# Nanobody design against a DUF6984 family protein

The target is a DUF6984 family protein from Aureibaculum.

Target sequence: MKPIRDLTKEEIELTTYLLSLIPEFDVEIPKKAWTMDDEEMGSISFDLEGKAEFGEVLIQAEYEDTDGVTVLITLTEDKGGNLFELDFWKTDFTKLIEYPKPEKINQENDNN

Starting nanobody, numbered sequentially along the chain: QVQLQESGGGLVQAGGSLRLSCAASGTTSRIIGTGWYRQAPGKEREFVAAIIILGNTLYADSVKGRFTISRDNAKNTVYLQMNSLKPEDTAVYYCAVWGPSGSGDGRPYYWGQGTQVTVSS

Co-folded model of the target and the binder:
């Protein structure tokens, strides 16, 4: 059985912020999740029973961790329209040092 | 599961161009991002570029303005256009994909076999 737990305050704040950026999207944030084994990059799953099916990506954003490494954040929904995962990908695959506060999140496209 | 095939590497003169391809096959509907990494002899693997499913791109500072990542969804292929190549770009280039795991012991990371890029002066 997955180690199901309550969301942390930081997870609630981040998820709430990300959802606020999606126009006309009204999905309740689940109260529980489990921490994924992603080399401590901080990803969580809302699929408590392991039976949901990935539907689509809702939003992606980025921030720079305190070591200067970019972290990509992806919030997804399942095929039923419920939240599926809050995913973190740190580009060098090292562990997340500082969980992002909403004010550090950059949604703007890279202008390369 | 996903299988990745890189192609497009080779030997090129400094200032030249190459286009790398990363073709994905298998269960590709769960891919949420694709990245290129490179590793030169005696050095750690480093991030080069990424493209995420919603279209945003990210580049390492050392390649900004010279490399462009793009995706052809119909072919499940991601390209890395490398212009103005320098000897310092010499490395094995690997593509990698990631996606949501849902309920596994961690998120699957799938890597290609690598393709050699050699830039001569």
């Amino acid at each position: 059985m997955k180690p199901i737990r309550d969301l942390t305050k930081e997870e609630i704040e981040l998820t709430t912020y990300l959802l606020s950026l999606i126009p006309e999207f009204d999905v309740e944030i689940p109260k529980k999740a489990w921490t994924m084994d992603d080399e401590e990059m901080g990803s969580i799953s809302f699929d408590l029973e392991g039976k949901a099916e990935f539907g689509e990506v809702l939003i992606q954003a980025e921030y720079e961790d305190t070591d200067g490494v970019t972290v990509l954040i992806t919030l997804t929904e399942d095929k039923g329209g419920n939240l599926f995962e809050l995913d973190f990908w740190k580009t060098d695959f090292t562990k997340l040092i500082e969980y992002p506060k909403p004010e550090k999140i950059n949604q703007e496209n890279d202008n390369n | 599961q996903v299988q990745l095939q890189e192609s497009g590497g080779g030997l090129v003169q400094a200032g030249g161009s190459l286009r790398l391809s990363c073709a994905a096959s298998g269960t590709t509907s769960r891919i949420i991002g694709t990245g290129w990494y490179r590793q030169a002899p005696g050095k750690e693997r480093e991030f080069v570029a990424a493209i995420i499913i919603l279209g945003n791109t990210l580049y390492a500072d050392s390649v900004k303005g010279r490399f462009t990542i793009s995706r052809d969804n119909a072919k499940n292929t991601v390209y890395l256009q490398m212009n103005s190549l320098k000897p310092e770009d010499t490395a094995v280039y690997y593509c990698a994909v990631w996606g949501p795991s849902g309920s596994g012991d961690g998120r699957p990371y799938y890597w290609g076999q690598g393709t050699q890029v050699t830039v001569s002066s």

All structures here are predicted, and the outcomes come from scoring their interfaces, not from measurement.

## Step 1: Tyr59Phe

Problem: What does removing a hydroxyl from the binder's CDR2 with Tyr59Phe do?

Solution: The score is about level, so the starting design stays. Tyr59 has no steady target contact, and phenylalanine only grazes target Asp110, suggesting that the hydroxyl contributes little.

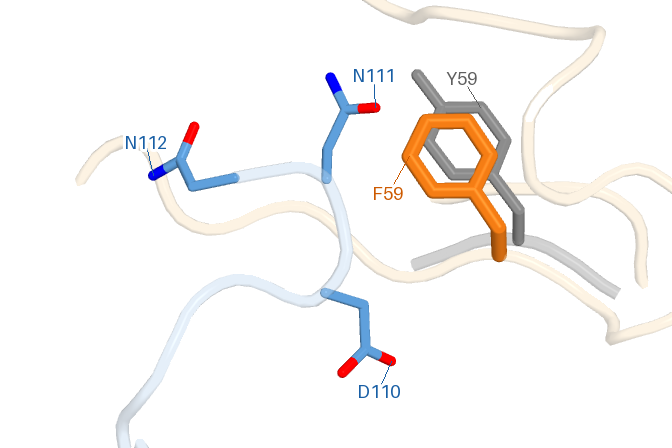
Tyr59Phe, with the old side chain gray, the new one orange, and target Asp110, Asn111 and Asn112 blue. Only one of the repeated predictions is pictured each time, with dashes for its possible hydrogen bonds; a bond that most other predictions lack is treated as absent in the text.

## Step 2: Pro100Ala + Arg107Lys

Problem: How does Pro100Ala + Arg107Lys in CDR3 fare?

Solution: Predicted binding hardly changes, and neither replacement is kept. Alanine preserves proline's packing against target Phe54 and Phe84. Lysine gives up arginine's salt bridge to target Asp87 and hydrogen bonds to target Ser43 and Phe88. The contacts leave unclear why this costs so little.

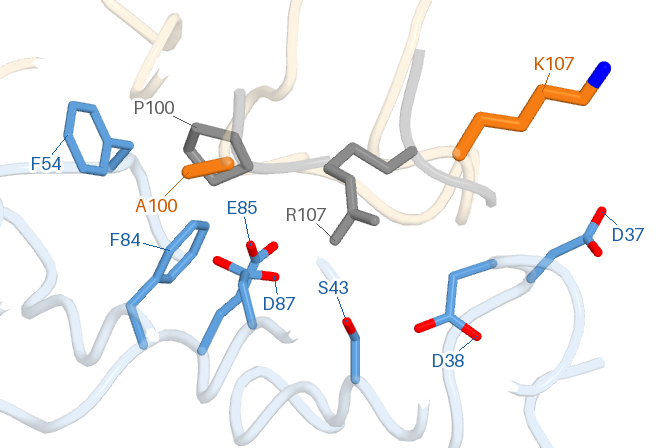
Pro100Ala + Arg107Lys near target Asp37, Ser43, Phe54, Phe84 and Asp87.

## Step 3: Ala50Ser + Leu54Gln

Problem: What follows when Ala50Ser + Leu54Gln makes CDR2 more polar?

Solution: The pair is inferior by the score and is dropped. Serine, like alanine, rests against target Trp89. Glutamine still touches target Gln60 but loses leucine's backbone hydrogen bond to it and packing against target Val57 and Ile59. That hydrophobic patch may suit glutamine poorly, though serine could share the blame.

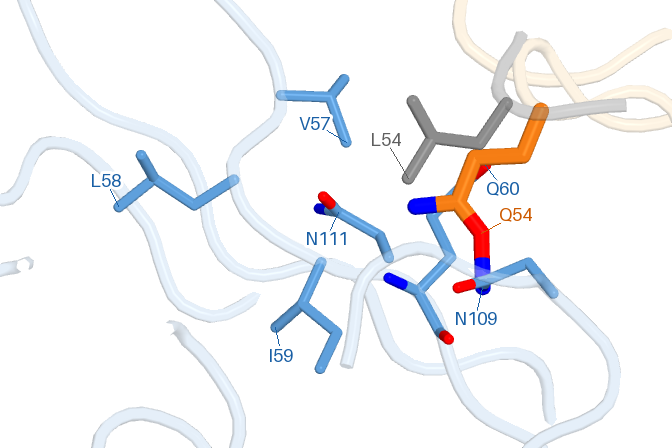
Leu54Gln beside target Val57, Ile59 and Gln60.

## Step 4: Ile53Lys + Gly106Lys

Problem: Ile53Lys + Gly106Lys adds positive charge to CDR2 and CDR3. What happens?

Solution: This is a predicted gain and becomes the best design so far. Binder Lys53 keeps the packing against target Val57 and adds a backbone hydrogen bond to target Gln60. Lys106 lies against target Asp37, whose backbone partner shifts from binder position 106 to Asp105. Positive charge plausibly suits this acidic target, but neither lysine can be credited separately.

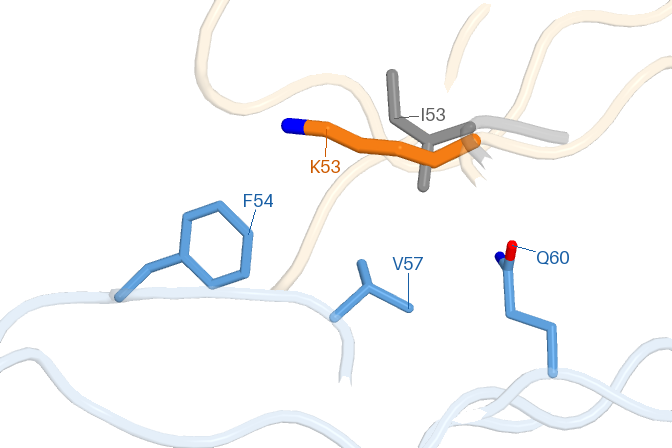
Ile53Lys near target Phe54, Val57 and Gln60.

## Step 5: Ser101Thr

Problem: With both lysines in place, does Ser101Thr in CDR3 matter?

Solution: The designs roughly tie, and serine stays. Threonine retains the backbone hydrogen bond to target Glu85 but loses the side-chain one, which therefore seems dispensable.

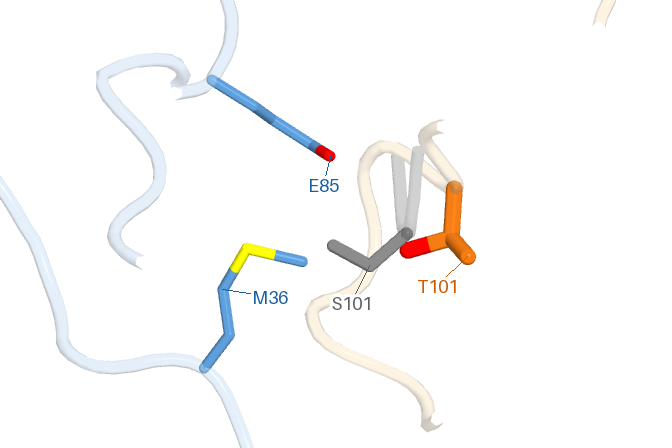
Ser101Thr with target Met36 and Glu85.

## Step 6: Ile52Tyr + Arg107Ala

Problem: What comes of enlarging a CDR2 side chain and shortening one in CDR3 with Ile52Tyr + Arg107Ala?

Solution: The score barely moves, so the pair is set aside. Tyrosine extends the packing from target Gln60 to Glu62 and Leu72, also hydrogen bonding to Glu62. Alanine forfeits arginine's salt bridges to target Asp38 and Asp87. The effects may cancel.

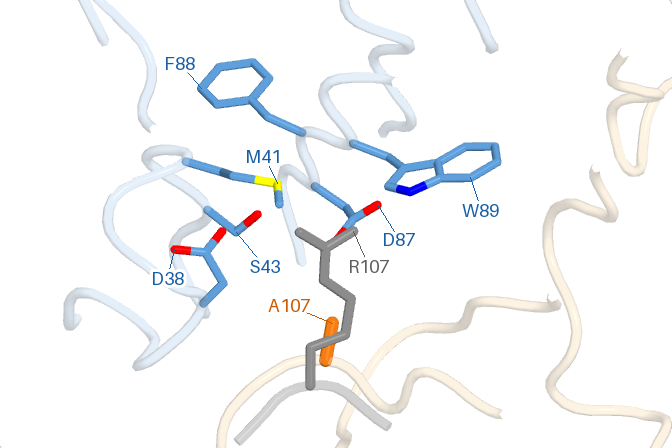
Arg107Ala near target Asp38, Asp87, Phe88 and Trp89.

## Step 7: Trp98Tyr

Problem: How does a smaller aromatic in CDR3, Trp98Tyr, compare?

Solution: It is predicted to bind more tightly and is carried forward. Tryptophan touches target Leu72 and Trp89, whereas tyrosine keeps only Trp89. Binder Arg107 also gains a hydrogen bond to target Ser43, although other contacts disappear. Relief of crowding is one possible explanation.

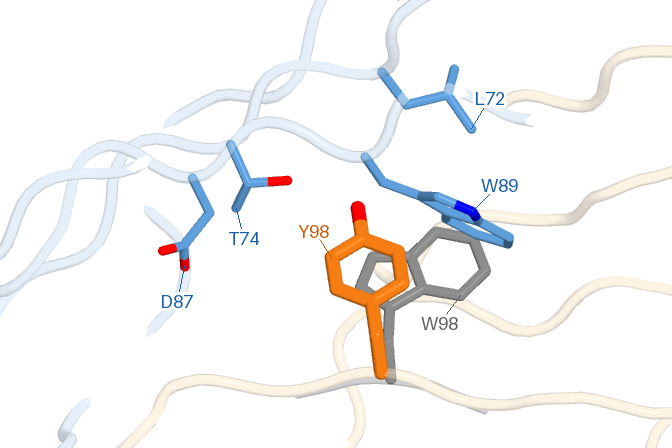
Trp98Tyr among target Leu72, Thr74, Asp87 and Trp89.

## Step 8: Lys53Phe + Asp105Gly

Problem: Lys53Phe + Asp105Gly removes charges from CDR2 and CDR3. What is the result?

Solution: It is a predicted loss, and both are discarded. Phenylalanine keeps lysine's contacts with target Val57 and Gln60. Glycine keeps the backbone bond to target Asp37 but loses aspartate's packing against target Trp34. That loss, greater loop flexibility or the missing positive charge could be responsible.

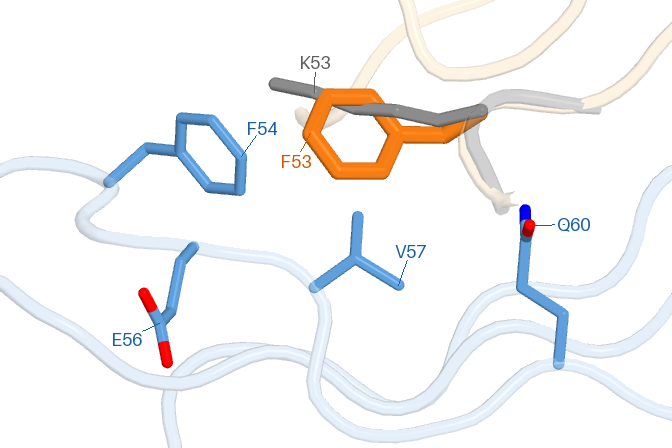
Lys53Phe near target Phe54, Glu56, Val57 and Gln60.

## Step 9: Leu54Val + Leu58Gln

Problem: What if two CDR2 leucines change through Leu54Val + Leu58Gln?

Solution: The variant is predicted to bind more weakly, so the leucines remain. Valine holds on to target Gln60 but appears too short to reach target Val57 and Ile59. Glutamine maintains contact with target Thr70 and adds a hydrogen bond. Lost packing at binder position 54 is again a likely, though unisolated, cause.

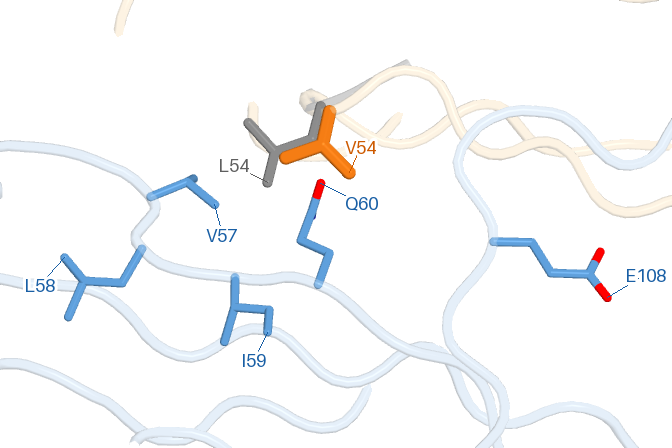
Leu54Val beside target Val57, Ile59 and Gln60.

## Step 10: Gly35Tyr

Problem: What does adding a ring to CDR1 with Gly35Tyr do?

Solution: It brings a large predicted loss, and glycine stays. Glycine scarcely touches target Trp89; tyrosine packs against it, while binder Tyr37 loses its hydrogen bond to that tryptophan. Glycine probably leaves room for the target's ring to settle.

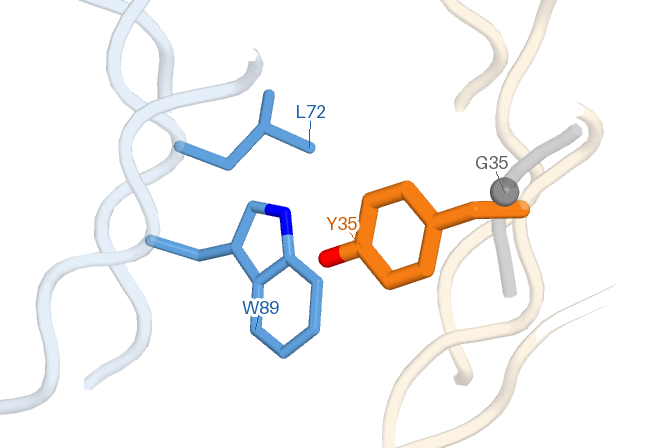
Gly35Tyr with target Leu72 and Trp89.

## Step 11: Leu54Phe + Ser101Tyr

Problem: How do aromatics in CDR2 and CDR3, Leu54Phe + Ser101Tyr, fare?

Solution: They are inferior by the score and are not adopted. Phenylalanine touches target Val57 but loses leucine's contacts with target Ile59 and Gln60, including the backbone bond. Tyrosine trades serine's side-chain bond to target Glu85 for packing against target Trp34, Met36 and Asp37. Leucine's shape may matter beyond its hydrophobicity, though either replacement could be at fault.

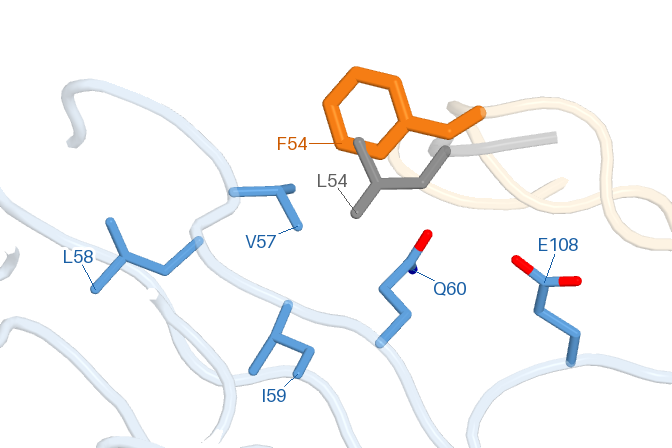
Leu54Phe beside target Val57, Ile59 and Gln60.

## Step 12: Gly33Tyr + Lys53Asn

Problem: What is the effect of Gly33Tyr + Lys53Asn, in CDR1 and CDR2?

Solution: Predicted binding is far weaker, and the pair is dropped. Where glycine only brushes target Trp89, tyrosine packs against target Leu72 and Trp89 and hydrogen bonds to target Thr74 and Asp87. Asparagine retains lysine's contacts without its charge. However, binder Ile32 and Asp105 lose their backbone bonds to the target, suggesting that the ring displaces nearby loops.

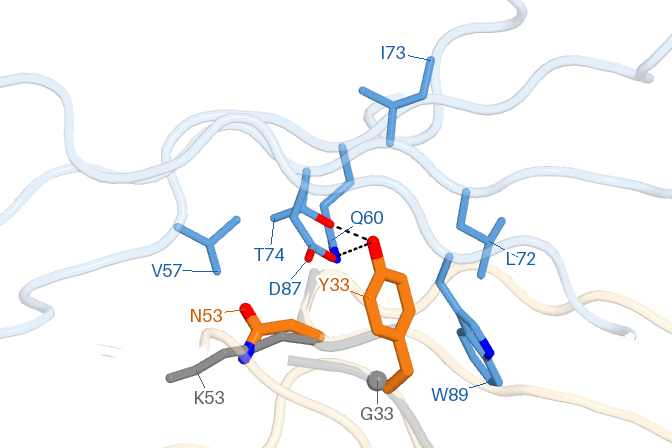
Gly33Tyr + Lys53Asn near target Val57, Gln60, Leu72, Thr74, Asp87 and Trp89.

## Step 13: Leu58Tyr + Asp105Gln

Problem: Does Leu58Tyr + Asp105Gln, in CDR2 and CDR3, shift the prediction?

Solution: It scores about the same as the best design so far, which stands. Tyrosine exchanges leucine's contact with target Thr70 for target Glu62, Leu72 and Glu108. Glutamine loses target Trp34 but preserves the backbone bond to target Asp37. These positions may be tolerant, or their effects may offset.

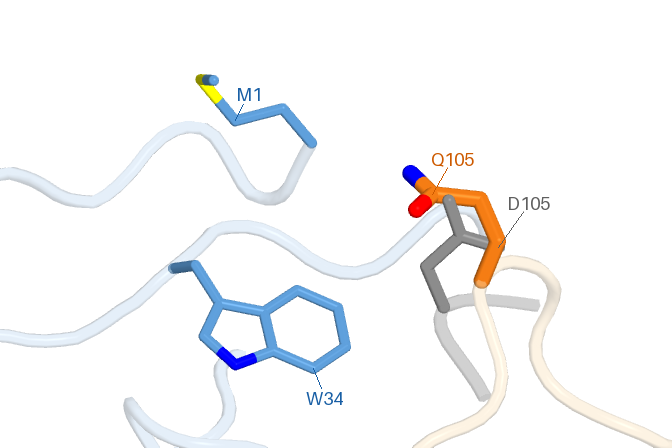
Asp105Gln with target Met1 and Trp34.

## Step 14: Ile32Tyr + Pro100Val

Problem: How does Ile32Tyr + Pro100Val, in CDR1 and CDR3, compare?

Solution: The score is essentially unchanged, and neither is retained. Tyrosine keeps isoleucine's contacts, adds packing against target Phe54, Thr76 and Asp87, and hydrogen bonds to target Glu85. Valine, like proline, meets target Phe54 and Phe84. Why the added contacts bring no predicted gain is unclear.

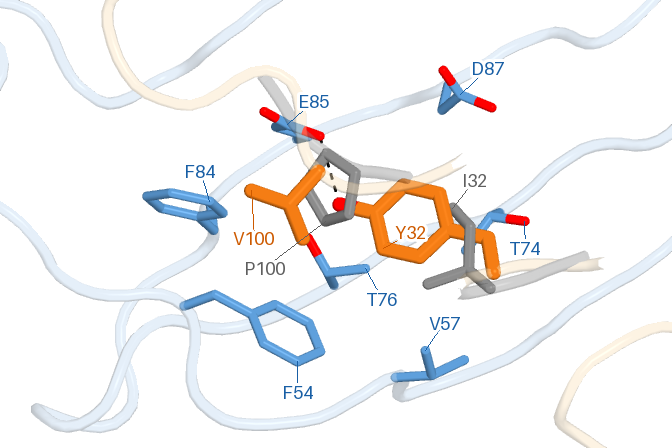
Ile32Tyr + Pro100Val among target Phe54, Val57, Thr74, Phe84 and Glu85.

## Step 15: Gly33Phe + Gly35Val

Problem: What happens when Gly33Phe + Gly35Val adds hydrophobic side chains to CDR1?

Solution: The design is far inferior by the score, so both glycines stay. Both new residues pack against target Trp89, which the glycines only skim, and phenylalanine also reaches target Leu72. Binder Tyr37 again loses its bond to Trp89, consistent with crowding.

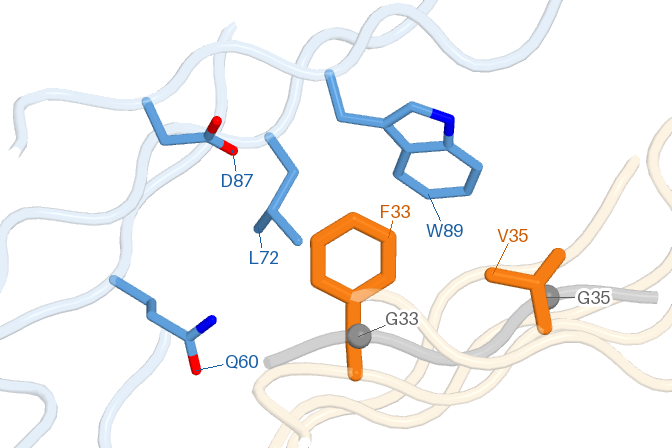
Gly33Phe + Gly35Val near target Gln60, Leu72, Asp87 and Trp89.

## Step 16: Gly35Asp + Gly55Lys

Problem: What about charged residues in CDR1 and CDR2, Gly35Asp + Gly55Lys?

Solution: A large predicted loss rules the pair out. Unlike glycine, aspartate packs against and hydrogen bonds to target Trp89, while binder Asp105 loses its backbone bond to target Asp37. Position 55 goes from no steady contact to grazing target Asp110. Bulk or buried charge at position 35 is the likelier cause, given step 10.

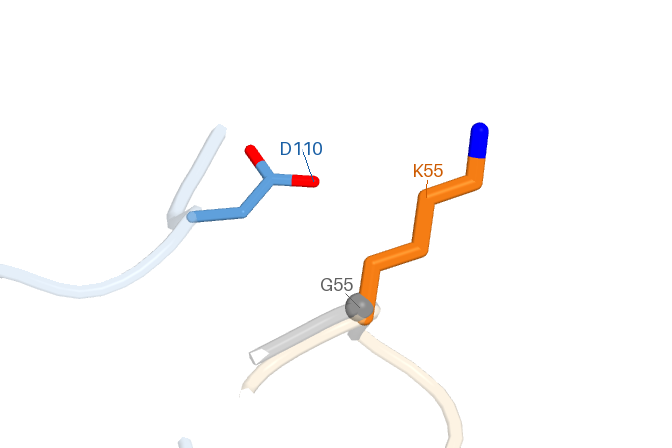
Gly55Lys with target Asp110.

## Step 17: Tyr98Thr + Arg107Lys

Problem: What results from Tyr98Thr + Arg107Lys in CDR3?

Solution: The pair is superior by the score and is kept. Threonine still packs against target Trp89, now joined by binder Tyr109. Lysine loses arginine's contacts with target Met36 and Ser43 but, unlike in step 2, retains the salt bridge to target Asp87. It also bonds to the backbone of target Phe88. Reduced bulk at position 98 would echo step 7, although neither replacement is tested alone.

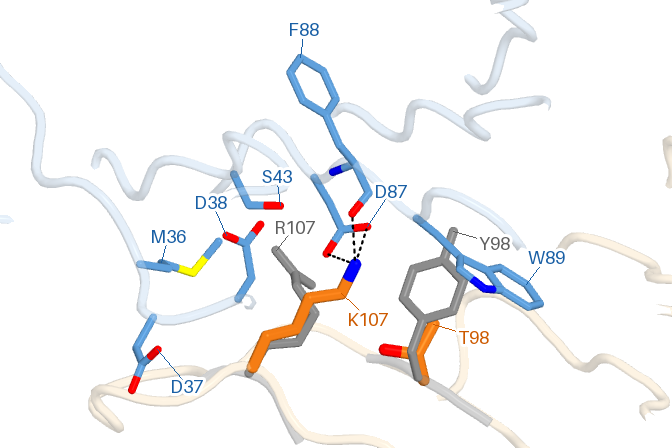
Tyr98Thr + Arg107Lys near target Asp37, Asp38, Asp87, Phe88 and Trp89.

## Ile53Lys + Trp98Thr + Gly106Lys + Arg107Lys

The overall best design carries these replacements from steps 4, 7 and 17, and is predicted to bind far more tightly than the start.

Final sequence: QVQLQESGGGLVQAGGSLRLSCAASGTTSRIIGTGWYRQAPGKEREFVAAIIKLGNTLYADSVKGRFTISRDNAKNTVYLQMNSLKPEDTAVYYCAVTGPSGSGDKKPYYWGQGTQVTVSS

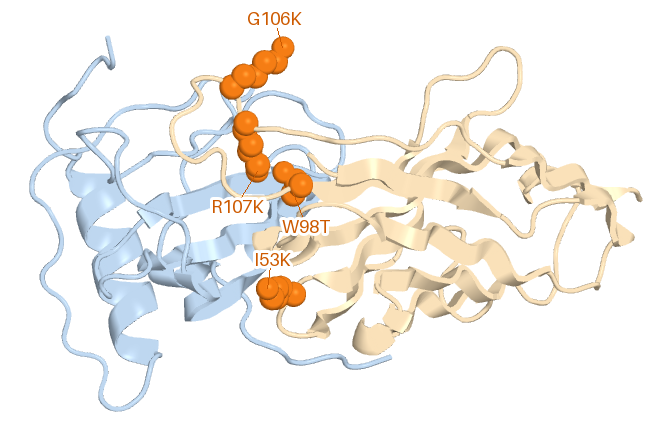
The final complex, with the target pale blue, the binder pale orange and side chains that differ from the start as orange spheres.

The predictions favor leaving space around target Trp89: glycine at binder positions 33 and 35, and something smaller than tryptophan at 98. Nearby, the framework aromatics Tyr37, Phe47 and Trp111 cover target Trp89, Thr91 and Phe93, though no replacement tests them.

They also favor leucine at binder position 54, spanning target Val57, Ile59 and Gln60, and lysines at 53, 106 and 107, the last two facing the acidic patch of target Asp37, Asp38 and Asp87. Binder positions 32 and 100 supply hydrophobic packing and appear to accept more than one shape.

The replacements to avoid are those that fill binder positions 33 or 35 or remove Leu54. Every such variant brings a predicted loss, even when it adds contacts, although only Gly35Tyr is tested alone.